# An antibody Fv against UPF0235 protein H0W84_05565

The target was H0W84_05565, a UPF0235 protein from Bacteroidota; the sequence used may be a single domain of it.

Target sequence: MKRLDKNTMIPLIVKIKPGAFKDEISVDAEENWIIKIKGKSIDGEANIYLIKFLATEFDLRKSDIVLEKGLTSRFKKINVNIDQARFEKLVEKYKK

The site spanned strands, loops and a helix, mixing hydrophobic side chains with charged ones. The binder was an antibody Fv, numbered here sequentially along each chain.

Starting design: VH: QVQLVQSGAEVKKPGSSVKVSCKASGGSSSIYIISWVRQAPGQGLEWMGGIFTMLGATNYAQKFQGRVTITADESTSTAYMELSSLRSEDTAVYYCARFSLGVYPEIDIWGQGTMVTVSS VL: DIQMTQSPSTLSASVGDRVTITCRASRDILNELAWYQQKPGKAPKLLIYLASSLQSGVPSRFSGSGSGTEFTLTISSLQPDDFATYYCQQSYDILLLTFGGGTKVEIK

Predicted starting complex, target first:
Amino acid sequence: MKRLDKNTMIPLIVKIKPGAFKDEISVDAEENWIIKIKGKSIDGEANIYLIKFLATEFDLRKSDIVLEKGLTSRFKKINVNIDQARFEKLVEKYKK
Amino acid sequence: QVQLVQSGAEVKKPGSSVKVSCKASGGSSSIYIISWVRQAPGQGLEWMGGIFTMLGATNYAQKFQGRVTITADESTSTAYMELSSLRSEDTAVYYCARFSLGVYPEIDIWGQGTMVTVSS
Amino acid sequence: DIQMTQSPSTLSASVGDRVTITCRASRDILNELAWYQQKPGKAPKLLIYLASSLQSGVPSRFSGSGSGTEFTLTISSLQPDDFATYYCQQSYDILLLTFGGGTKVEIK
């Protein structure tokens, strides 16, 4: 059912923490998305890596994840093609 | 039940400056944007600028570039908007508004508004 | 800057009428558009976010549609409480928000 409305995009602002011990997604108590990645790069290759990581974690296609130009190197705006019910389950999955 | 509380009404002379405060009660460490929006009598909403809290990044509408300065003090959860070189057409209600960047990004909270009157 | 063009600027209607307000963006903003209601002397109130999502506590007679560059707000059956001014606002560029010029809905 997630293909019924292809113009339904959920915008996220995610905080990127490079140089982490492992790749990890979390949502804090104030609903901020925090994404730890093992590599130190925060450029275009890191963006490709981020899209692949998010697609795998969210069980979506890479084309369902659209990375907008970053606010800064550590904060990215990402649009996700996902229905709201599925997205709410993801939020609960990653809440710490 | 976060609220945005703004400083009181001000009467100013042309050529002076005004600084309006916007304090978030209820405290929050989440990342958000405080926007400043004004509305002259009988007119529409006009975005002046905003600040991405915790980063200090600001941006201003072109019309106000050079006259507006937006700052934030995270220790007091207070944002400020300063408008300089005031003119009579700057008479307006000035609102602060929070744009939440969480899982449902939206402007979810407006301040009560601050009337600024510029008259000689 | 993303310019938001709202029409009409003023609309006269009777209780029970279906009201449609249009907002056009100068570029593709996906679904990142909100609708606000404002009554005199009050701060704006969020009605709809992400083009079509109804804010909690907002009556179901309000609906939003559109994506890309064209968006509409519809009030299916106008009520006395709905005489107000309505604004669209894009949030695609979150550091450069812009509003439409507003639509005043008046009693006919």

At the start, CDR-H1 and CDR-H2 lay against target F75, CDR-H3 reached the helix bearing target F87 and E88, and the light chain covered target P11, E68, L71 and K77. All structures and binding outcomes here were computed, not measured.

## The light-chain loops and CDR-H1

The first mutation was light-chain Y92K, in CDR-L3. The predicted hold on the target became far tighter. Tyrosine had rested against target E68 and hydrogen-bonded to it. Lysine formed a salt bridge there instead and kept the backbone hydrogen bond to target K77. Pairing the acid with a positive charge probably explained the gain, although contacts also shifted elsewhere. This became the running best.

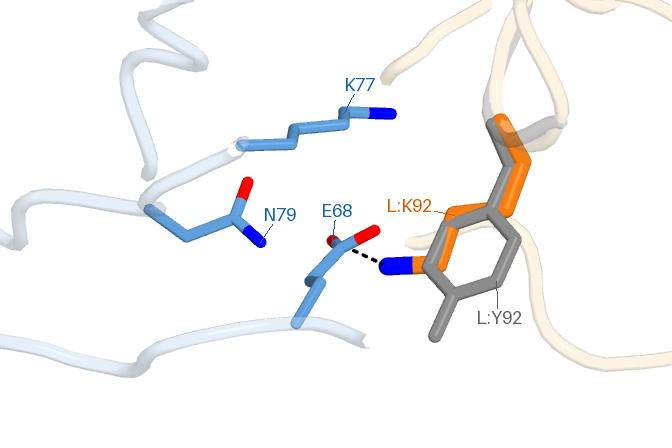
Light-chain Y92K with target E68, K77 and N79, showing the old side chain in gray, the new in orange and the target's residues in blue. The close-ups each come from a single predicted structure, whose polar contacts are dashed; only those that persist from model to model count as bonds in the text.

The next candidate combined heavy-chain S29D with light-chain L50Y. Of the two designs, the running best was the better predicted binder. The aspartate made a backbone hydrogen bond to target E30, which serine had only grazed, while heavy-chain S28 lost its bond to that residue. Tyrosine met target P11 as leucine had. An acid beside E30 may have been unfavorable, but the mutations were not separated, and neither was kept.

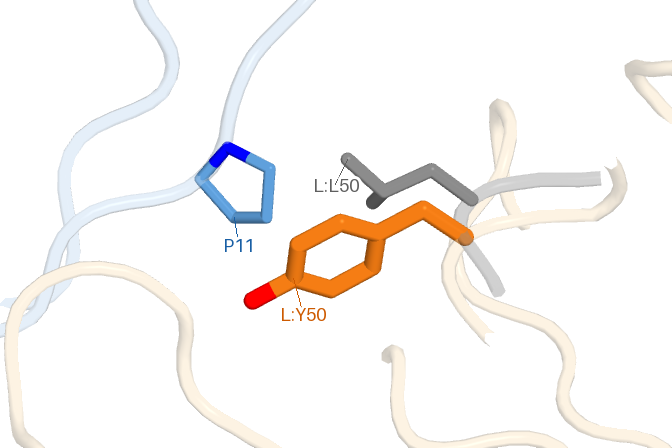
Light-chain L50Y beside target P11.

Under heavy-chain S30G and light-chain N31Q, predicted affinity rose. Glycine gave up a backbone hydrogen bond to target E30. The longer glutamine kept asparagine's bond to the backbone of target M9, added one to the backbone of N7, and lay against T8 instead of bonding to it. Light-chain S53 also gained a hydrogen bond to target Q84. Extra reach or a more flexible CDR-H1 could have helped; both mutations were carried forward.

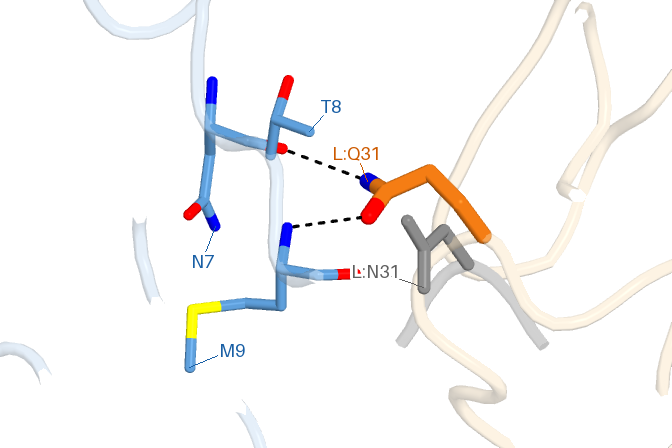
Light-chain N31Q with target N7, T8 and M9.

## CDR-H3 and the surface around target P11

Heavy-chain S29P and Y104W came next, and the modelled hold loosened. Proline lost serine's hydrogen bond to target E30. In CDR-H3, tryptophan kept contact with target Q84 and F87 and reached I10, but lacked tyrosine's hydrogen bonds to Q84 and E88. Either polar loss could have mattered, and the pair was dropped.

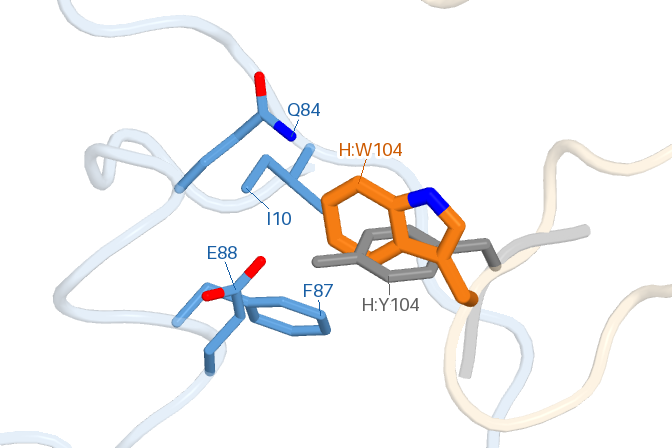
Heavy-chain Y104W among target I10, Q84, F87 and E88.

Between the running best and a candidate carrying light-chain Q31I and E32M, the running best was predicted to bind far better. The candidate could not be placed reliably on the target, so its contacts were unknown. Glutamine had bonded to the target backbone, and glutamate had touched target P11 and formed a salt bridge with K77. Hydrophobic side chains could supply neither the hydrogen bonds nor the bridge, a plausible cause.

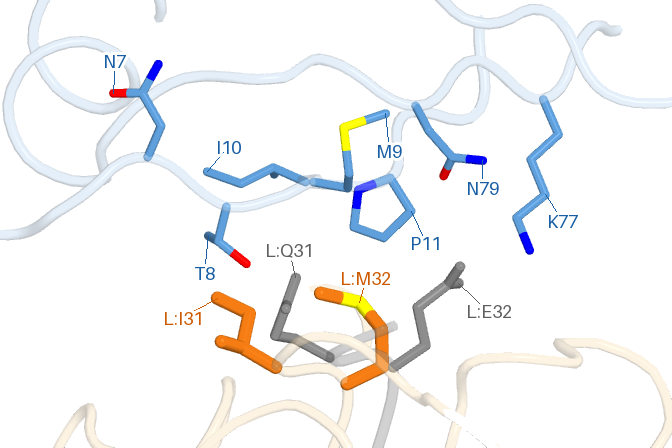
Light-chain Q31I and E32M near target N7, T8, M9, P11 and K77.

With heavy-chain P105I, computed affinity fell. Proline had touched target P11; isoleucine also reached L12 and I13, while neighboring heavy-chain Y104 no longer rested against target Q84. The broader contact brought no benefit, perhaps because proline's rigid ring had helped shape CDR-H3. Proline stayed.

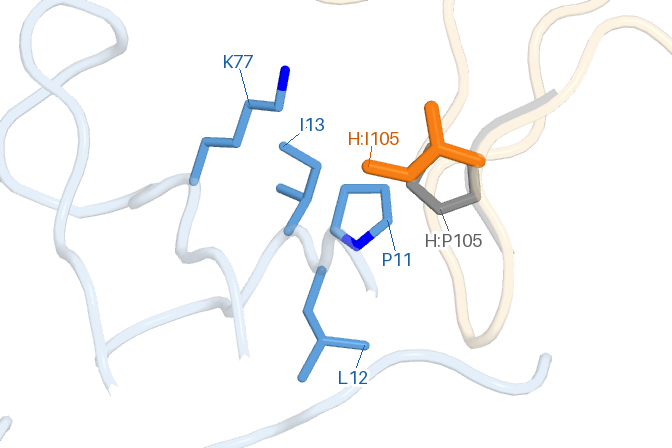
Heavy-chain P105I with target P11, L12, I13 and K77.

## Around target E68, K77 and P11

The following candidate paired heavy-chain S29F with light-chain K92Y. Its predicted hold was far looser. Phenylalanine found no stable partner where serine had bonded to target E30. Tyrosine turned the salt bridge with target E68 back into a hydrogen bond, and heavy-chain Y104 lost its bond to target E88. Since lysine alone had helped so much earlier, the reversion probably contributed heavily, though S29F may have added to the loss.

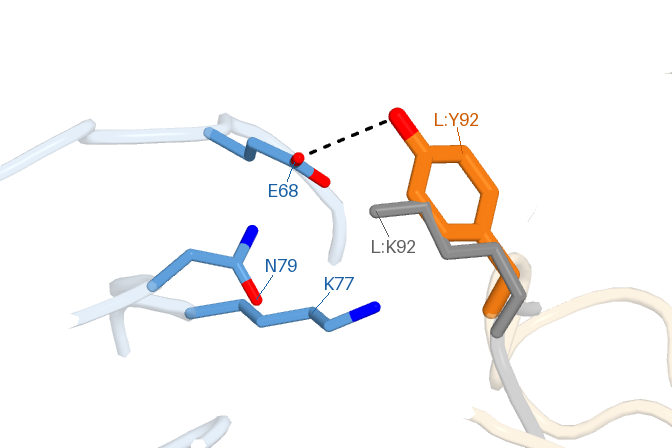
Light-chain K92Y with target E68, K77 and N79.

Set against a candidate with light-chain L50K and S91D, the running best was by far the better predicted binder. No dependable binding arrangement emerged for the candidate. Leucine had covered target P11, and serine had only brushed target K77. Lysine may have suited that nonpolar contact poorly, or the aspartate may have crowded negative charge near light-chain E32; the cause remained unresolved.

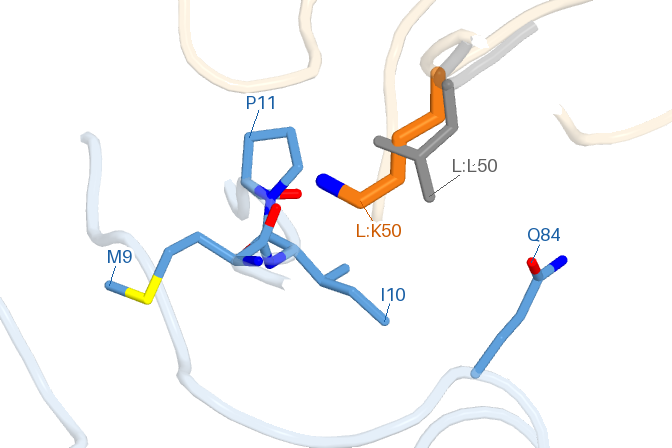
Light-chain L50K, laid onto the earlier design's pose, with target M9, I10, P11 and Q84.

Under light-chain E32D alone, predicted affinity dropped sharply. Aspartate kept the salt bridge with target K77 and still sat near the like-charged E68, but the shorter side chain lost contact with target P11. A new backbone hydrogen bond between light-chain S91 and target K77 did not compensate. The position apparently needed glutamate's length as well as its charge, so glutamate stayed.

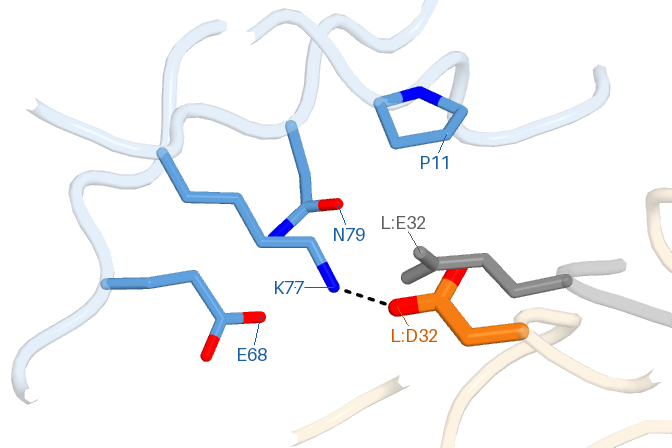
Light-chain E32D with target P11, E68, K77 and N79.

## CDR-H1, the tip of CDR-H3 and CDR-L3

Heavy-chain I31Q was then combined with Y104H. The modelled hold weakened. Glutamine still met target N32 and F75 but lost isoleucine's contact with K15. Histidine made no lasting contact where tyrosine had engaged target Q84, F87 and E88, and light-chain S53 lost its bond to Q84. Disengagement from the helix was a plausible cause, but I31Q could have shared the blame.

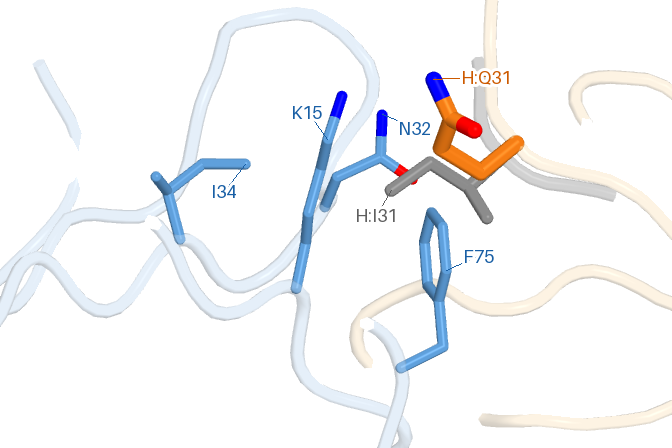
Heavy-chain I31Q with target K15, N32, I34 and F75.

Of the running best and its heavy-chain S28T variant, the running best was again predicted to bind better. Both serine and threonine merely skimmed target E30, so the local contacts did not explain the result. Farther away, heavy-chain V103 gained contact with target W33 but lost its contact and backbone hydrogen bond with target E31, and heavy-chain I31 left target N32. Those shifts may have been the cost.

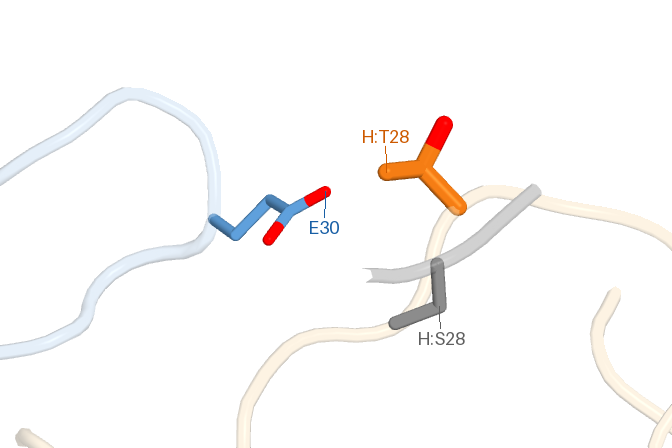
Heavy-chain S28T beside target E30.

With heavy-chain Y104W on its own, computed affinity declined. Tryptophan again lay against target I10, Q84 and F87 without the hydrogen bonds to Q84 and E88, and heavy-chain I31 lost contact with target K15. This showed that Y104W could lower the prediction without S29P. A larger ring apparently could not replace one tipped with a hydroxyl.

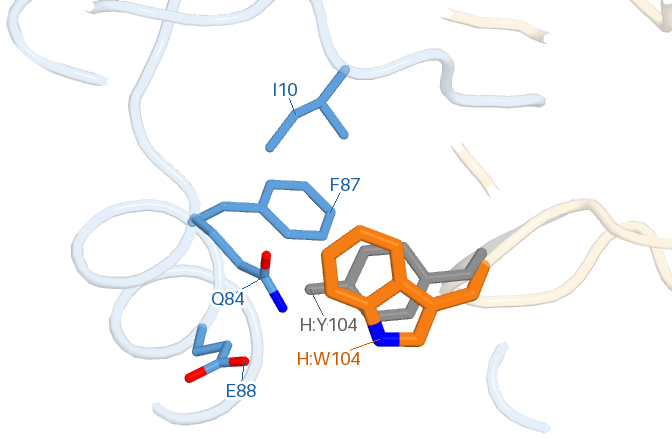
Heavy-chain Y104W with target I10, Q84, F87 and E88.

The next mutation was light-chain I94V, in CDR-L3. The predicted hold slackened. Valine touched target I13 and L71 just as isoleucine had, and light-chain S91 gained a backbone hydrogen bond to target K77. The contacts showed no obvious loss, though a side chain one carbon smaller may have filled this hydrophobic patch less fully. Isoleucine was retained.

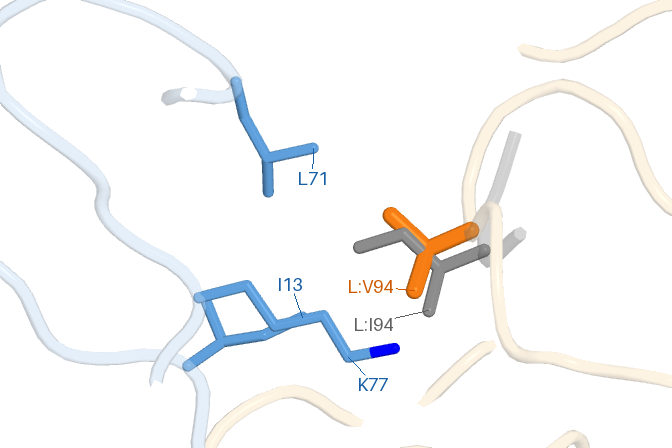
Light-chain I94V with target I13, L71 and K77.

## The heavy chain around target K15 and F75

Between the running best and a candidate with heavy-chain M54E and S100N, the candidate was the better predicted binder. In CDR-H2, glutamate traded methionine's contact with target F75 for a salt bridge with K15. In CDR-H3, asparagine lightly touched target N32, where serine had had no steady partner. The gain came although heavy-chain Y104 left target Q84 and heavy-chain P105 left target P11. The salt bridge was the likelier cause, but was never tested alone. Both mutations entered the running best.

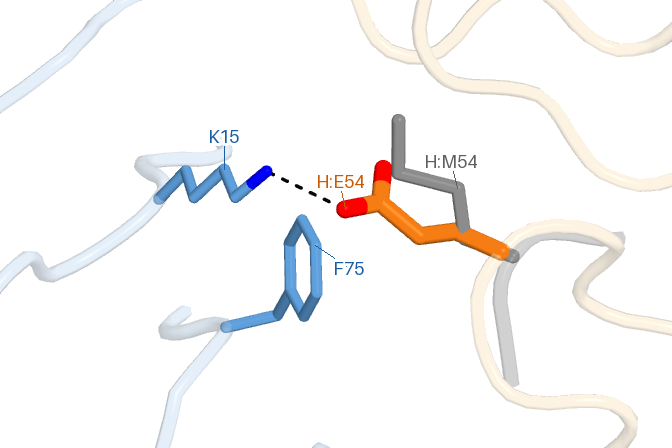
Heavy-chain M54E with target K15 and F75.

Under heavy-chain I31Y and Y104M, predicted affinity went down. The new tyrosine kept isoleucine's contacts with target K15, N32 and F75, and gained a hydrogen bond to K15 while losing the backbone bond to N32. Methionine held neither target F87 nor E88, and light-chain S53 lost its bond to target Q84. This fitted a preference for tyrosine at heavy-chain position 104, without isolating it, and the pair was dropped.

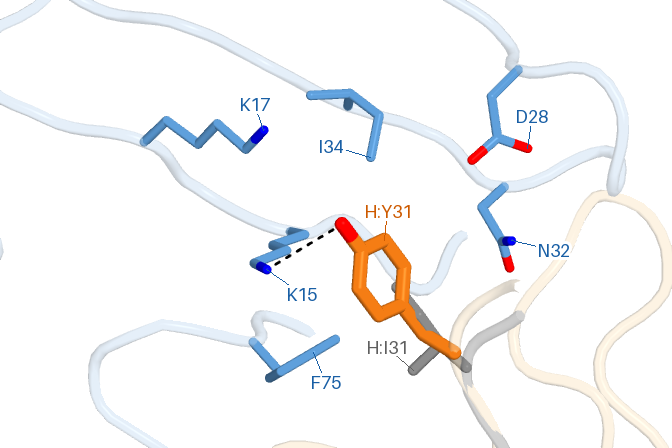
Heavy-chain I31Y among target K15, K17, D28, N32, I34 and F75.

Heavy-chain S28T was also tried with L55I. The predicted hold was about the same. Neither serine nor threonine engaged the target steadily. Isoleucine kept leucine's contact with target T72 but lost F75, and light-chain I94 lost contact with target I13. These losses had no evident net cost, although the mutations could have offset each other. The running best stood.

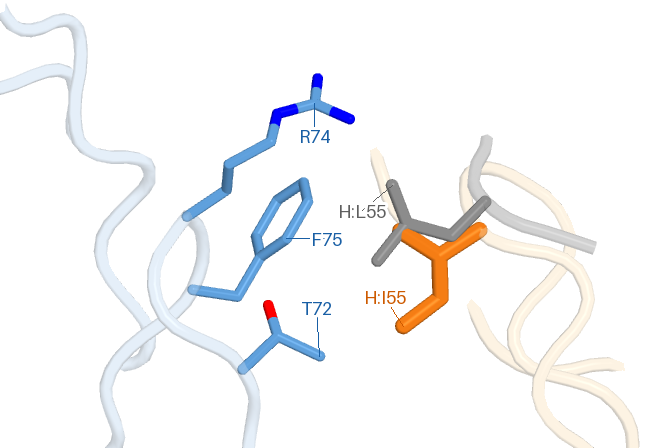
Heavy-chain L55I with target T72, R74 and F75.

## The whole interface

The best design overall carried light-chain N31Q and Y92K with heavy-chain S30G, M54E and S100N. It was predicted to bind far better than the starting design, with moderate confidence in the modelled interface.

Final design: VH: QVQLVQSGAEVKKPGSSVKVSCKASGGSSGIYIISWVRQAPGQGLEWMGGIFTELGATNYAQKFQGRVTITADESTSTAYMELSSLRSEDTAVYYCARFNLGVYPEIDIWGQGTMVTVSS VL: DIQMTQSPSTLSASVGDRVTITCRASRDILQELAWYQQKPGKAPKLLIYLASSLQSGVPSRFSGSGSGTEFTLTISSLQPDDFATYYCQQSKDILLLTFGGGTKVEIK

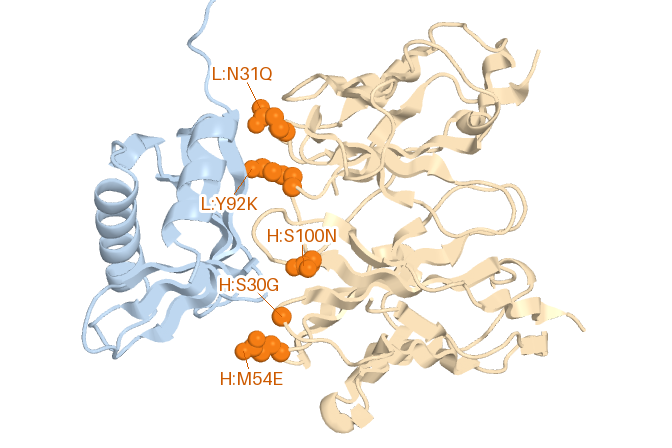
The final complex, with the target in pale blue, the binder in pale orange and side chains that differ from the start as orange spheres.

The predictions favored complementary charges around a hydrophobic center. The clearest preferences were light-chain K92 opposite target E68 and light-chain E32, long enough to touch target P11 while pairing with K77. Heavy-chain E54 opposite target K15 and light-chain Q31 along the target backbone at M9 also appeared favorable, though each arrived with another mutation.

For shape, the predictions favored light-chain I94 against target I13 and L71, proline at heavy-chain position 105, and heavy-chain Y104, whose ring met target F87 while its hydroxyl could bond to E88. Heavy-chain I31, F52 and L55 covered target F75, and heavy-chain V103 met F87 and V91, though none of these was mutated alone.

The changes to avoid, by these predictions, were shortening light-chain E32 or I94, giving up the charge of light-chain K92, and replacing heavy-chain Y104 or P105. The paired mutations that made CDR-L1 hydrophobic or put charges at light-chain positions 50 and 91 fared especially badly, and every candidate that replaced heavy-chain S29 fell behind. Touching more of the target did not by itself improve predicted binding.